# An antibody against the ATP synthase epsilon chain, trial by trial

The surface our antibody covers lies on the ATP synthase epsilon chain from Mollicutes. It consists of a patch of strand and a run of loop residues near the end of the sequence.

Target: MSIKLKIVTPNGIFIDSKEVEIINVKTIDGDMGILKNMAPFTTALKISQLNFRTNTKTTYLHINGGIMEVTQQECKIITEGLNLVDQHGNILSTPDKFE

Starting antibody Fv: VH: EVQLVESGGGLIQPGGSLRLSCAASGLKFDKEAMSWVRQAPGKGLEWVSVIFVDGQADYADSVKGRFTISRDNSKNTLYLQMNSLRAEDTAVYYCARLIGWFSSWGQGTLVTVSS VL: DIQMTQSPSSLSASVGDRVTITCQASQDIDDWLNWYQQKPGKAPKLLIYDADILQTGVPSRFSGSGSGTDFTFTISSLQPEDIATYYCQQGDRLPYTFGQGTRLEIK

Here is the predicted structure of the unmutated complex.
């Protein structure tokens, strides 16, 4: 079961439409796991780590805050910046696009 | 295409010092964590050090206190300052991008520590 | 530190054979495992990253599988140019560590 993830930065679209199983985020209203078919809502994200899981792979990002808009089929995040990190928070890369 | 070119290797006596350089091109150098990996003649690969995008660094225990990794983002160059060299530091030293979405290796530079 | 143990240490096979190399991590590394090929006198070359993702430009006869602690690297039909030493490497936590290598030869 998957939801489409879109992440936008000032450098453009980091992720356009990626099927993910779950997105774990830290919001101003608390920590959340975003799944398909949730009731629509919008919230602000903390400057924090998030992760998303695709099949057996978990990807970790540190984001510089942002706005998250969730619909039943899509999670859209607009952030001022991000870094690709490992699970320990070491900054591996600062990419323009998810590859 | 990504290119990593090491230089600065050579023959040195025990206790001596060398500084290795790695010239990088074809990547956004200041946006990538970079590593040094070494390989003693006829032996396997050993990770030596990493410098992350924010400048934090770490080292293998075998070189901690003797080696210092650094980078100059204006010159797209990675460095390894090697002090108090020992015979067991004899190896080909590779500049590498090990972690992230794309791995890249230089051709290596040989360091020989011998009397 | 996470120890990476490869099996076998060396292997001899014929052109066209299926070759399997295993790698075992001493702790769970999820899928943070890479496979490298190193030909004599050359730098290592990444073949597979994140356990099972084939790097761009790598022939489809190469594949990887596994997660957690047990990983497998396979060459489906061995070619003469596949003579090399193969290394696994974990990138889950510092210090990054490599397996001891598997030397592959053609009979």
């Amino acid at each position: 079961m998957s939801i489409k993830l879109k992440i936008v930065t000032p450098n453009g679209i980091f992720i356009d439409s990626k099927e993910v199983e779950i997105i774990n985020v830290k919001t101003i209203d608390g920590d959340m796991g975003i799944l398909k078919n949730m009731a629509p809502f919008t919230t602000a994200l903390k400057i924090s780590q998030l992760n998303f899981r695709t099949n057996t792979k978990t990807t970790y990002l540190h984001i510089n805050g942002g706005i998250m808009e969730v619909t039943q089929q899509e999670c859209k995040i607009i952030t001022e910046g991000l870094n690709l990190v490992d699970q320990h928070g070491n900054i591996l890369s600062t990419p323009d696009k998810f590859e | 295409e990504v290119q990593l070119v090491e230089s600065g290797g050579g023959l040195i006596q025990p206790g001596g010092s060398l500084r290795l350089s790695c010239a990088a091109s074809g990547l956004k150098f200041d946006k990538e964590a970079m590593s040094w990996v070494r390989q003693a003649p006829g032996k396997g690969l050993e990770w030596v050090s990493v410098i992350f995008v924010d400048g934090q660094a770490d080292y293998a225990d075998s070189v901690k206190g003797r080696f210092t990794i650094s980078r100059d983002n204006s010159k797209n160059t990675l460095y390894l300052q090697m002090n108090s060299l020992r015979a067991e530091d004899t190896a080909v030293y590779y500049c590498a991008r090990l972690i992230g979405w794309f791995s890249s290796w230089g051709q290596g530079t040989l360091v020989t520590v011998s009397s | 530190d996470i120890q990476m143990t490869q099996s076998p240490s060396s292997l001899s096979a014929s052109v066209g054979d299926r070759v399997t190399i295993t790698c075992q991590a001493s702790q769970d590394i999820d899928d943070w495992l890479n496979w490298y090929q190193q030909k004599p006198g050359k730098a290592p070359k990444l073949l597979i990253y994140d356990a099972d993702i084939l790097q761009t430009g790598v022939p489809s006869r190469f594949s990887g599988s596994g997660s957690g602690t047990d990983f497998t690297f396979t060459i489906s039909s061995l070619q003469p140019e596949d003579i090399a030493t193969y290394y696994c490497q974990q990138g889950d936590r510092l210090p990054y560590t490599f397996g001891q290598g598997t030397r592959l030869e053609i009979k």

All structures and binding outcomes here are computational estimates, and none has been measured. Numbering runs sequentially along each chain, without an antibody numbering scheme. Antibody residues carry VH or VL, and unlabelled residues belong to the target.

At the start, VH lies along the loop from N90 to D96, while VL meets K57, Y60 and the stretch from D86 to H88. Each trial modifies the running best and is compared with it.

## 1. VH F52→Y and VL D50→E

VH F52→Y with VL D50→E, both within the binding region, is predicted to strongly disfavor binding. In CDR-H2, VH F52 rests against N90, I91 and L92, and tyrosine keeps only N90 and I91. In CDR-L2, the longer glutamate still touches K57 but loses the salt bridge. Hydrogen bonds from VH K31 and VH E32 to S93 also go, as does VL W32's contact with D86. The broken charge pair may matter, but neither substitution is isolated.

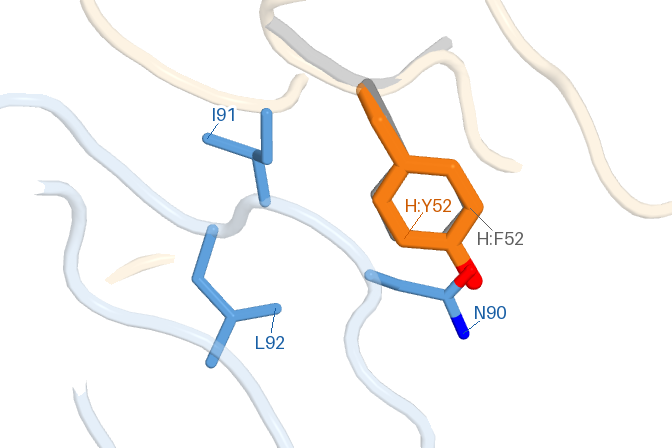
VH F52→Y beside N90, I91 and L92, with the old side chain gray, the new one orange and target residues blue. Only one of the repeated predictions is pictured each time, with dashes for its possible hydrogen bonds; the text counts only contacts that most of the models share.

## 2. VL D92→G and VL L94→A

Through VL D92→G and VL L94→A in CDR-L3, predicted affinity falls sharply. VL D92 hydrogen-bonds to Q87 and, through its backbone, to H88, whereas glycine only grazes D86 and Q87. Alanine gives up a faint contact with N90, and VH K31 loses its bond to S93. The missing polar anchor at VL 92 is the likelier cause.

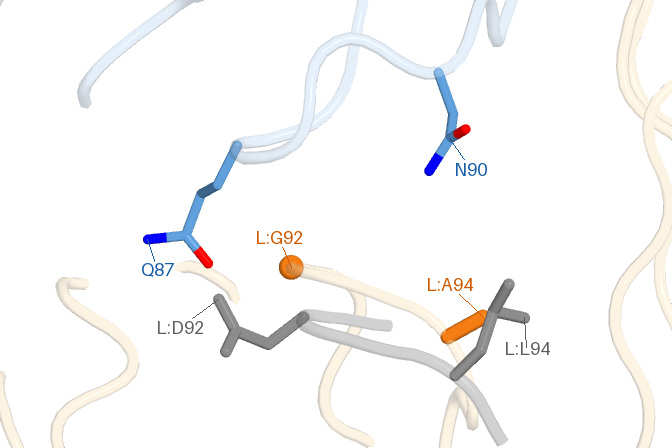
VL D92→G and VL L94→A with Q87 and N90.

## 3. VH G100→F and VL D30→S

We evaluate VH G100→F with VL D30→S, and the pair hurts modelled binding. Neither glycine nor phenylalanine makes lasting target contact from this CDR-H3 position. In CDR-L1, serine drops the aspartate's light touch on T56 and T58, and VL W32 leaves D86. These small changes do not clearly explain the decline.

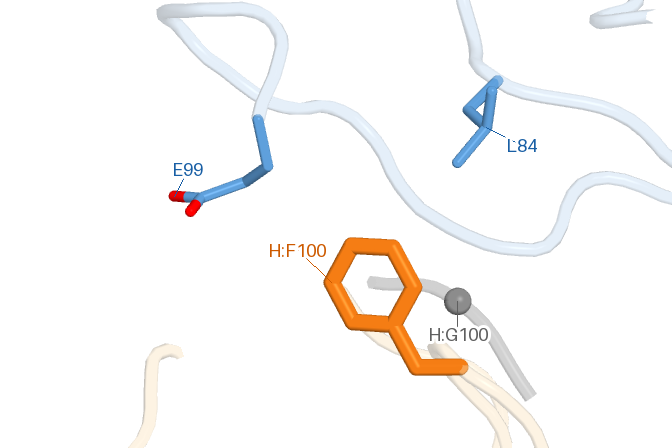
VH G100→F with L84 and E99.

## 4. VH F52→V and VL D50→E

A note on VH F52→V with VL D50→E: predicted binding goes far down. The complex cannot be modelled reliably, so the new contacts are unknown. Valine has much less surface to offer the N90–L92 loop than an aromatic ring. VL D50→E is shared with trial 1, however, and could account for both losses. The starting design remains the running best.

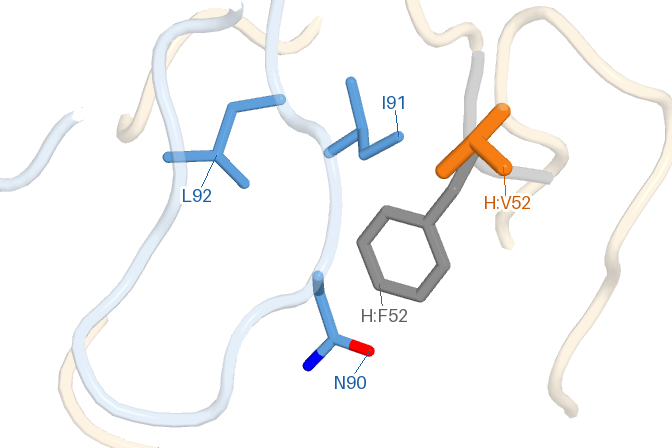
VH F52→V laid onto the earlier design's pose, beside N90, I91 and L92.

## 5. VH F52→W and VL D31→Y

VH F52→W with VL D31→Y is predicted to favor binding. In CDR-L1, tyrosine keeps the aspartate's contact with K57 and adds a hydrogen bond to the backbone of T58. Tryptophan holds N90 but lets go of I91 and L92. The VH bonds to S93 and VH I99's contact with L92 disappear too, so these seem dispensable.

Tyrosine's reach to the strand is a plausible source of the gain, though tryptophan may contribute. Both substitutions enter the running best.

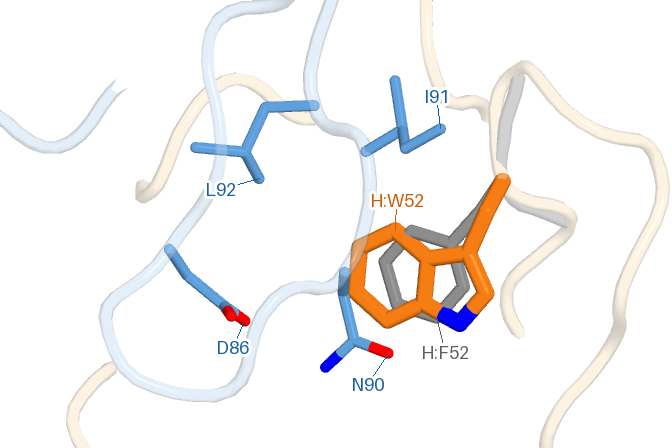
VH F52→W with D86, N90, I91 and L92.

## 6. VL D50→K and VL D52→H

With VL D50→K and VL D52→H, the antibody's expected affinity falls steeply. In the running best, VL D50 lies against K57 and bonds to it through its own backbone, while VL D52 now supplies the salt bridge. The variant has no dependable pose. Removing both acids and putting a positive charge beside a target lysine probably spoils the electrostatic match.

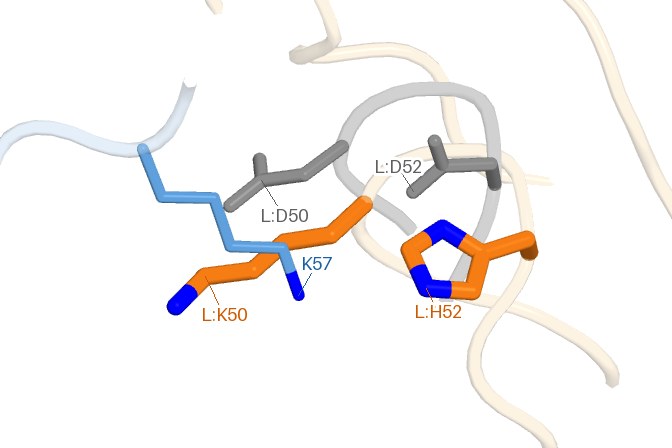
VL D50→K and VL D52→H around K57.

## 7. VH V53→I

Evaluated alone, VH V53→I badly hurts predicted binding. The CDR-H2 valine nestles against I91 and S93, and its backbone hydrogen-bonds to that of I91. Isoleucine adds just one carbon, yet no convincing complex emerges. The space may be too tight for a larger side chain to fit while the backbones stay paired.

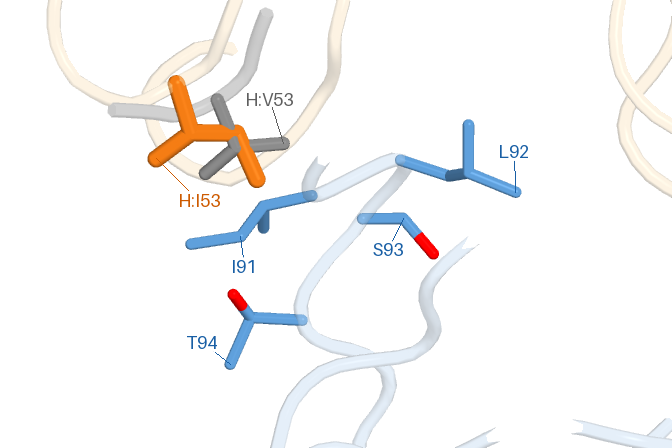
VH V53→I beside I91, L92, S93 and T94.

## 8. VH D54→P and VL Y31→K

For VH D54→P with VL Y31→K, computed binding goes down heavily. VH D54 contacts I91, and VL Y31 contacts K57 and bonds to T58, but the variant's placement is too uncertain to read. Proline could distort CDR-H2 next to VH V53, and lysine could repel K57. Either might be enough.

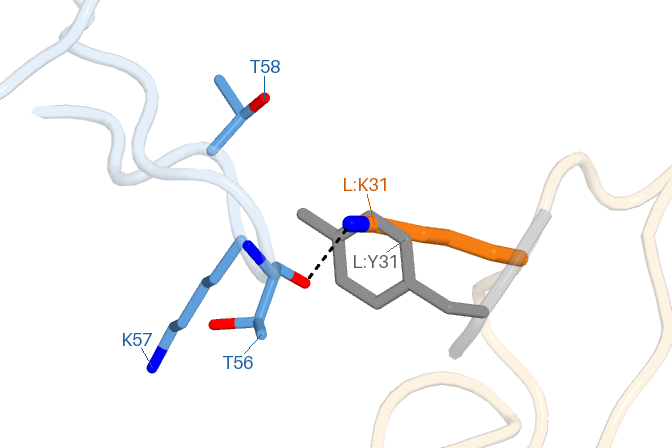
VL Y31→K beside T56, K57 and T58.

## 9. VH D54→N and VL W32→Y

Together, VH D54→N and VL W32→Y favor binding in the prediction. Asparagine preserves the contact with I91 while shedding a charge, which may suit that nonpolar neighbor. In CDR-L1, the smaller aromatic ring trades Y60 for Q87. The credit cannot be divided, and both join the running best.

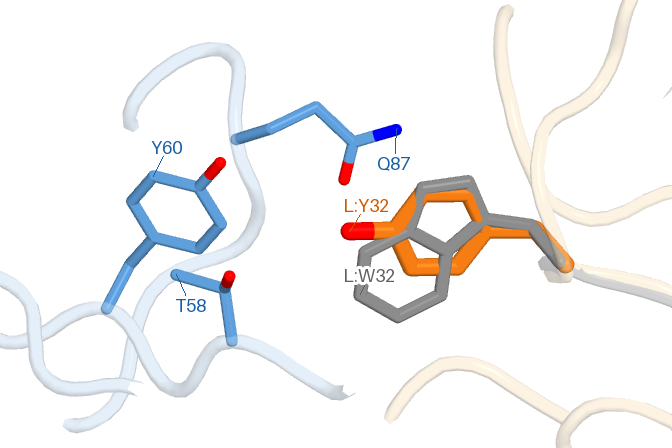
VL W32→Y with T58, Y60 and Q87.

## 10. VH E32→N and VH G100→D

When VH E32→N and VH G100→D modify the antibody, its predicted affinity falls. At VH 32, in CDR-H1, both side chains only skim L92 and S93. At VH 100, aspartate turns glycine's faint touch on L92 into real packing but brings a negative charge close to D86. Repulsion may outweigh the added contact, and the pair is dropped.

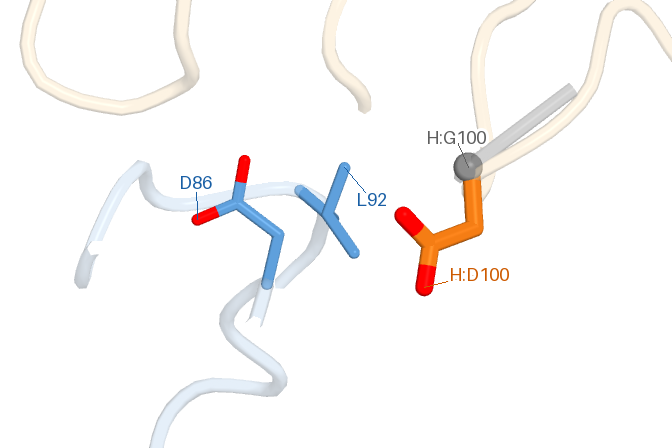
VH G100→D near D86 and L92.

## 11. VL D92→N

Tested next is VL D92→N, which neither helps nor hurts modelled binding appreciably. Asparagine reproduces the aspartate's side-chain bond to Q87 and its backbone bonds to Q87 and H88. Read with trial 2, this suggests that hydrogen bonding matters more here than charge. The running best keeps aspartate.

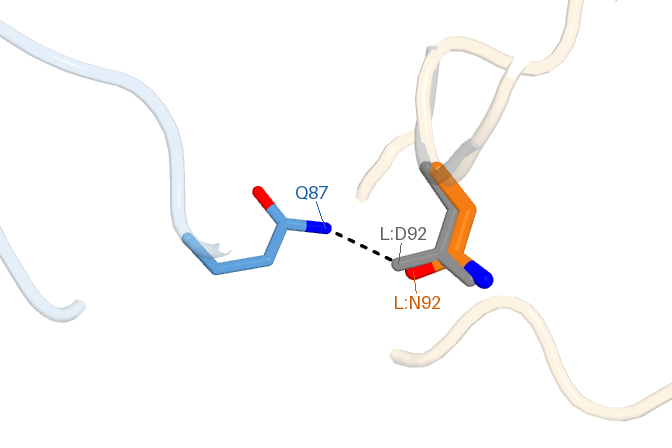
VL D92→N beside Q87.

## 12. VH L98→F

A note on VH L98→F: predicted binding goes up. From CDR-H3, leucine only just reaches L92, while phenylalanine sits firmly against it. This substitution stands alone, so the gain is its own, probably because the broad ring buries more of the target's hydrophobic side chain. It becomes part of the running best.

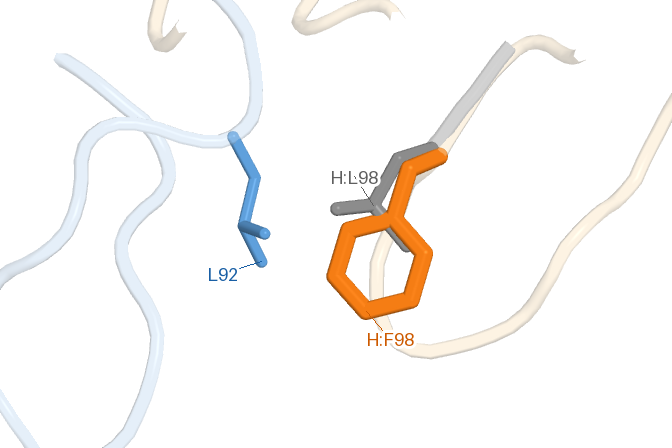
VH L98→F beside L92.

## 13. VH D30→S and VH E32→N

VH D30→S with VH E32→N, both in CDR-H1, has an essentially neutral influence on computed binding. VH 30 stays clear of the target, and VH 32 still only brushes L92 and S93. Neither acid appears important, and the running best is unchanged.

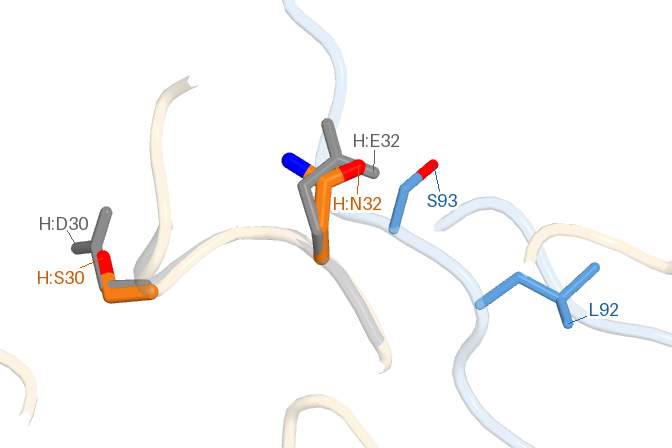
VH D30→S and VH E32→N with L92 and S93.

## 14. VL Y31→F and VL Y32→L

Through VL Y31→F and VL Y32→L, expected affinity falls. Phenylalanine still meets K57 but lacks tyrosine's hydroxyl, and the bond to the T58 backbone is gone. Leucine fails to hold Q87, and VL I53 also slips off K57. The losses fit a role for both tyrosines without showing which matters more, and both stay.

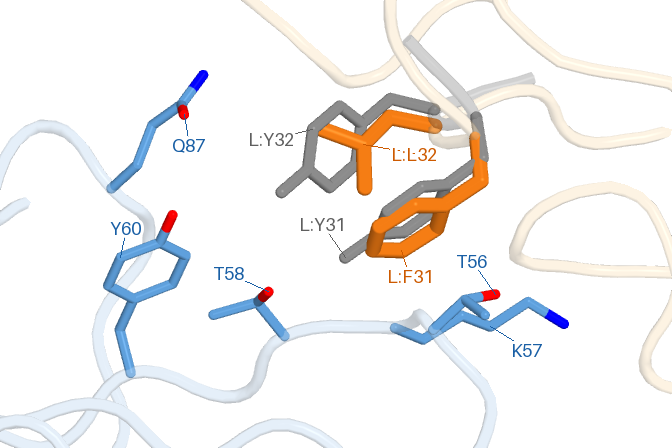
VL Y31→F and VL Y32→L with T56, K57, T58, Y60 and Q87.

## 15. VH I99→L

Binding is evaluated for VH I99→L, and the prediction hardly moves. The CDR-H3 isoleucine leans on L84, whereas leucine makes only glancing contact with L92 and S93. The L84 contact therefore seems to add little. Isoleucine is retained.

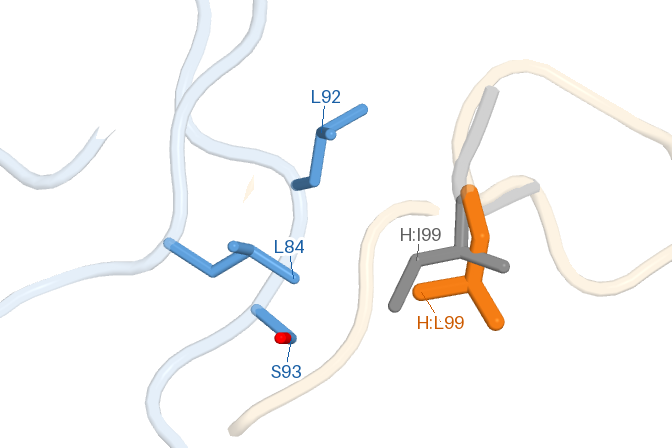
VH I99→L with L84, L92 and S93.

## 16. VH G100→D

For VH G100→D by itself, predicted binding goes down. Aspartate again presses on L92 and sits close to the like-charged D86. This substitution is sufficient for a loss, making it the likely cause in trial 10. Repulsion may not be the whole story: the trial with phenylalanine here also declined, so glycine's small size or flexibility could matter. Glycine stays.

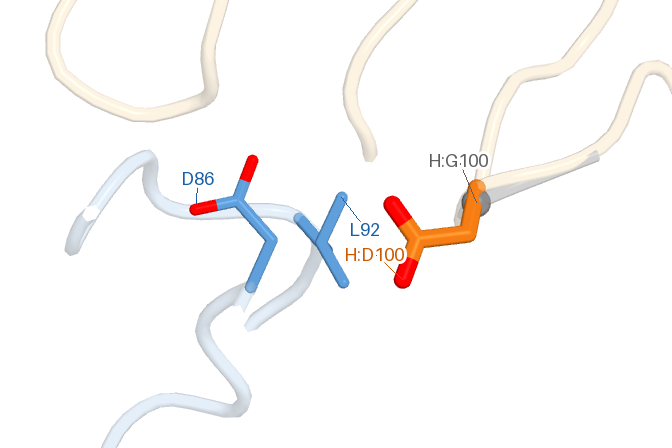
VH G100→D near D86 and L92.

## The overall best

The design from trial 12 is the overall best, with predicted binding far better than the start and a confidently modelled interface. It carries VH F52→W, VH D54→N, VH L98→F, VL D31→Y and VL W32→Y.

Its sequence: VH: EVQLVESGGGLIQPGGSLRLSCAASGLKFDKEAMSWVRQAPGKGLEWVSVIWVNGQADYADSVKGRFTISRDNSKNTLYLQMNSLRAEDTAVYYCARFIGWFSSWGQGTLVTVSS VL: DIQMTQSPSSLSASVGDRVTITCQASQDIDYYLNWYQQKPGKAPKLLIYDADILQTGVPSRFSGSGSGTDFTFTISSLQPEDIATYYCQQGDRLPYTFGQGTRLEIK

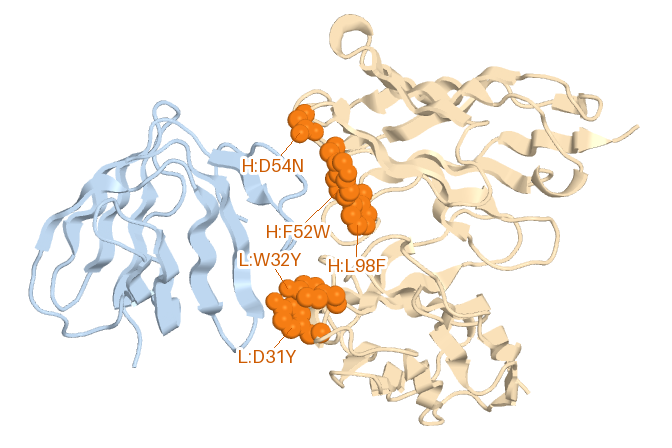
The whole final complex, with the target pale blue, the antibody pale orange and side chains that differ from the start as orange spheres.

## What this target wants

Along the N90–D96 loop, the predictions favor backbone pairing backed by well-fitted side chains. VH V53, VH A33 and VH K31 pair with the backbones of I91, L92 and T94, respectively, and VH K28 forms a salt bridge with D96. The clearest preferences are phenylalanine at VH 98 against L92 and valine over isoleucine at VH 53. VH W52 against N90 and VH N54 against I91 are favored too, though only as members of pairs.

Around K57, the predictions favor keeping aspartates at VL 50 and VL 52, with tyrosine at VL 31 reaching the T58 backbone. At Q87 and H88, they favor tyrosine at VL 32 and a small hydrogen-bonding side chain, aspartate or asparagine, at VL 92.

They argue against extra bulk at VH 53 and an acid at VH 100 near D86. With less certainty, they also disfavor lysines facing K57, glutamate at VL 50, proline at VH 54 and glycine at VL 92.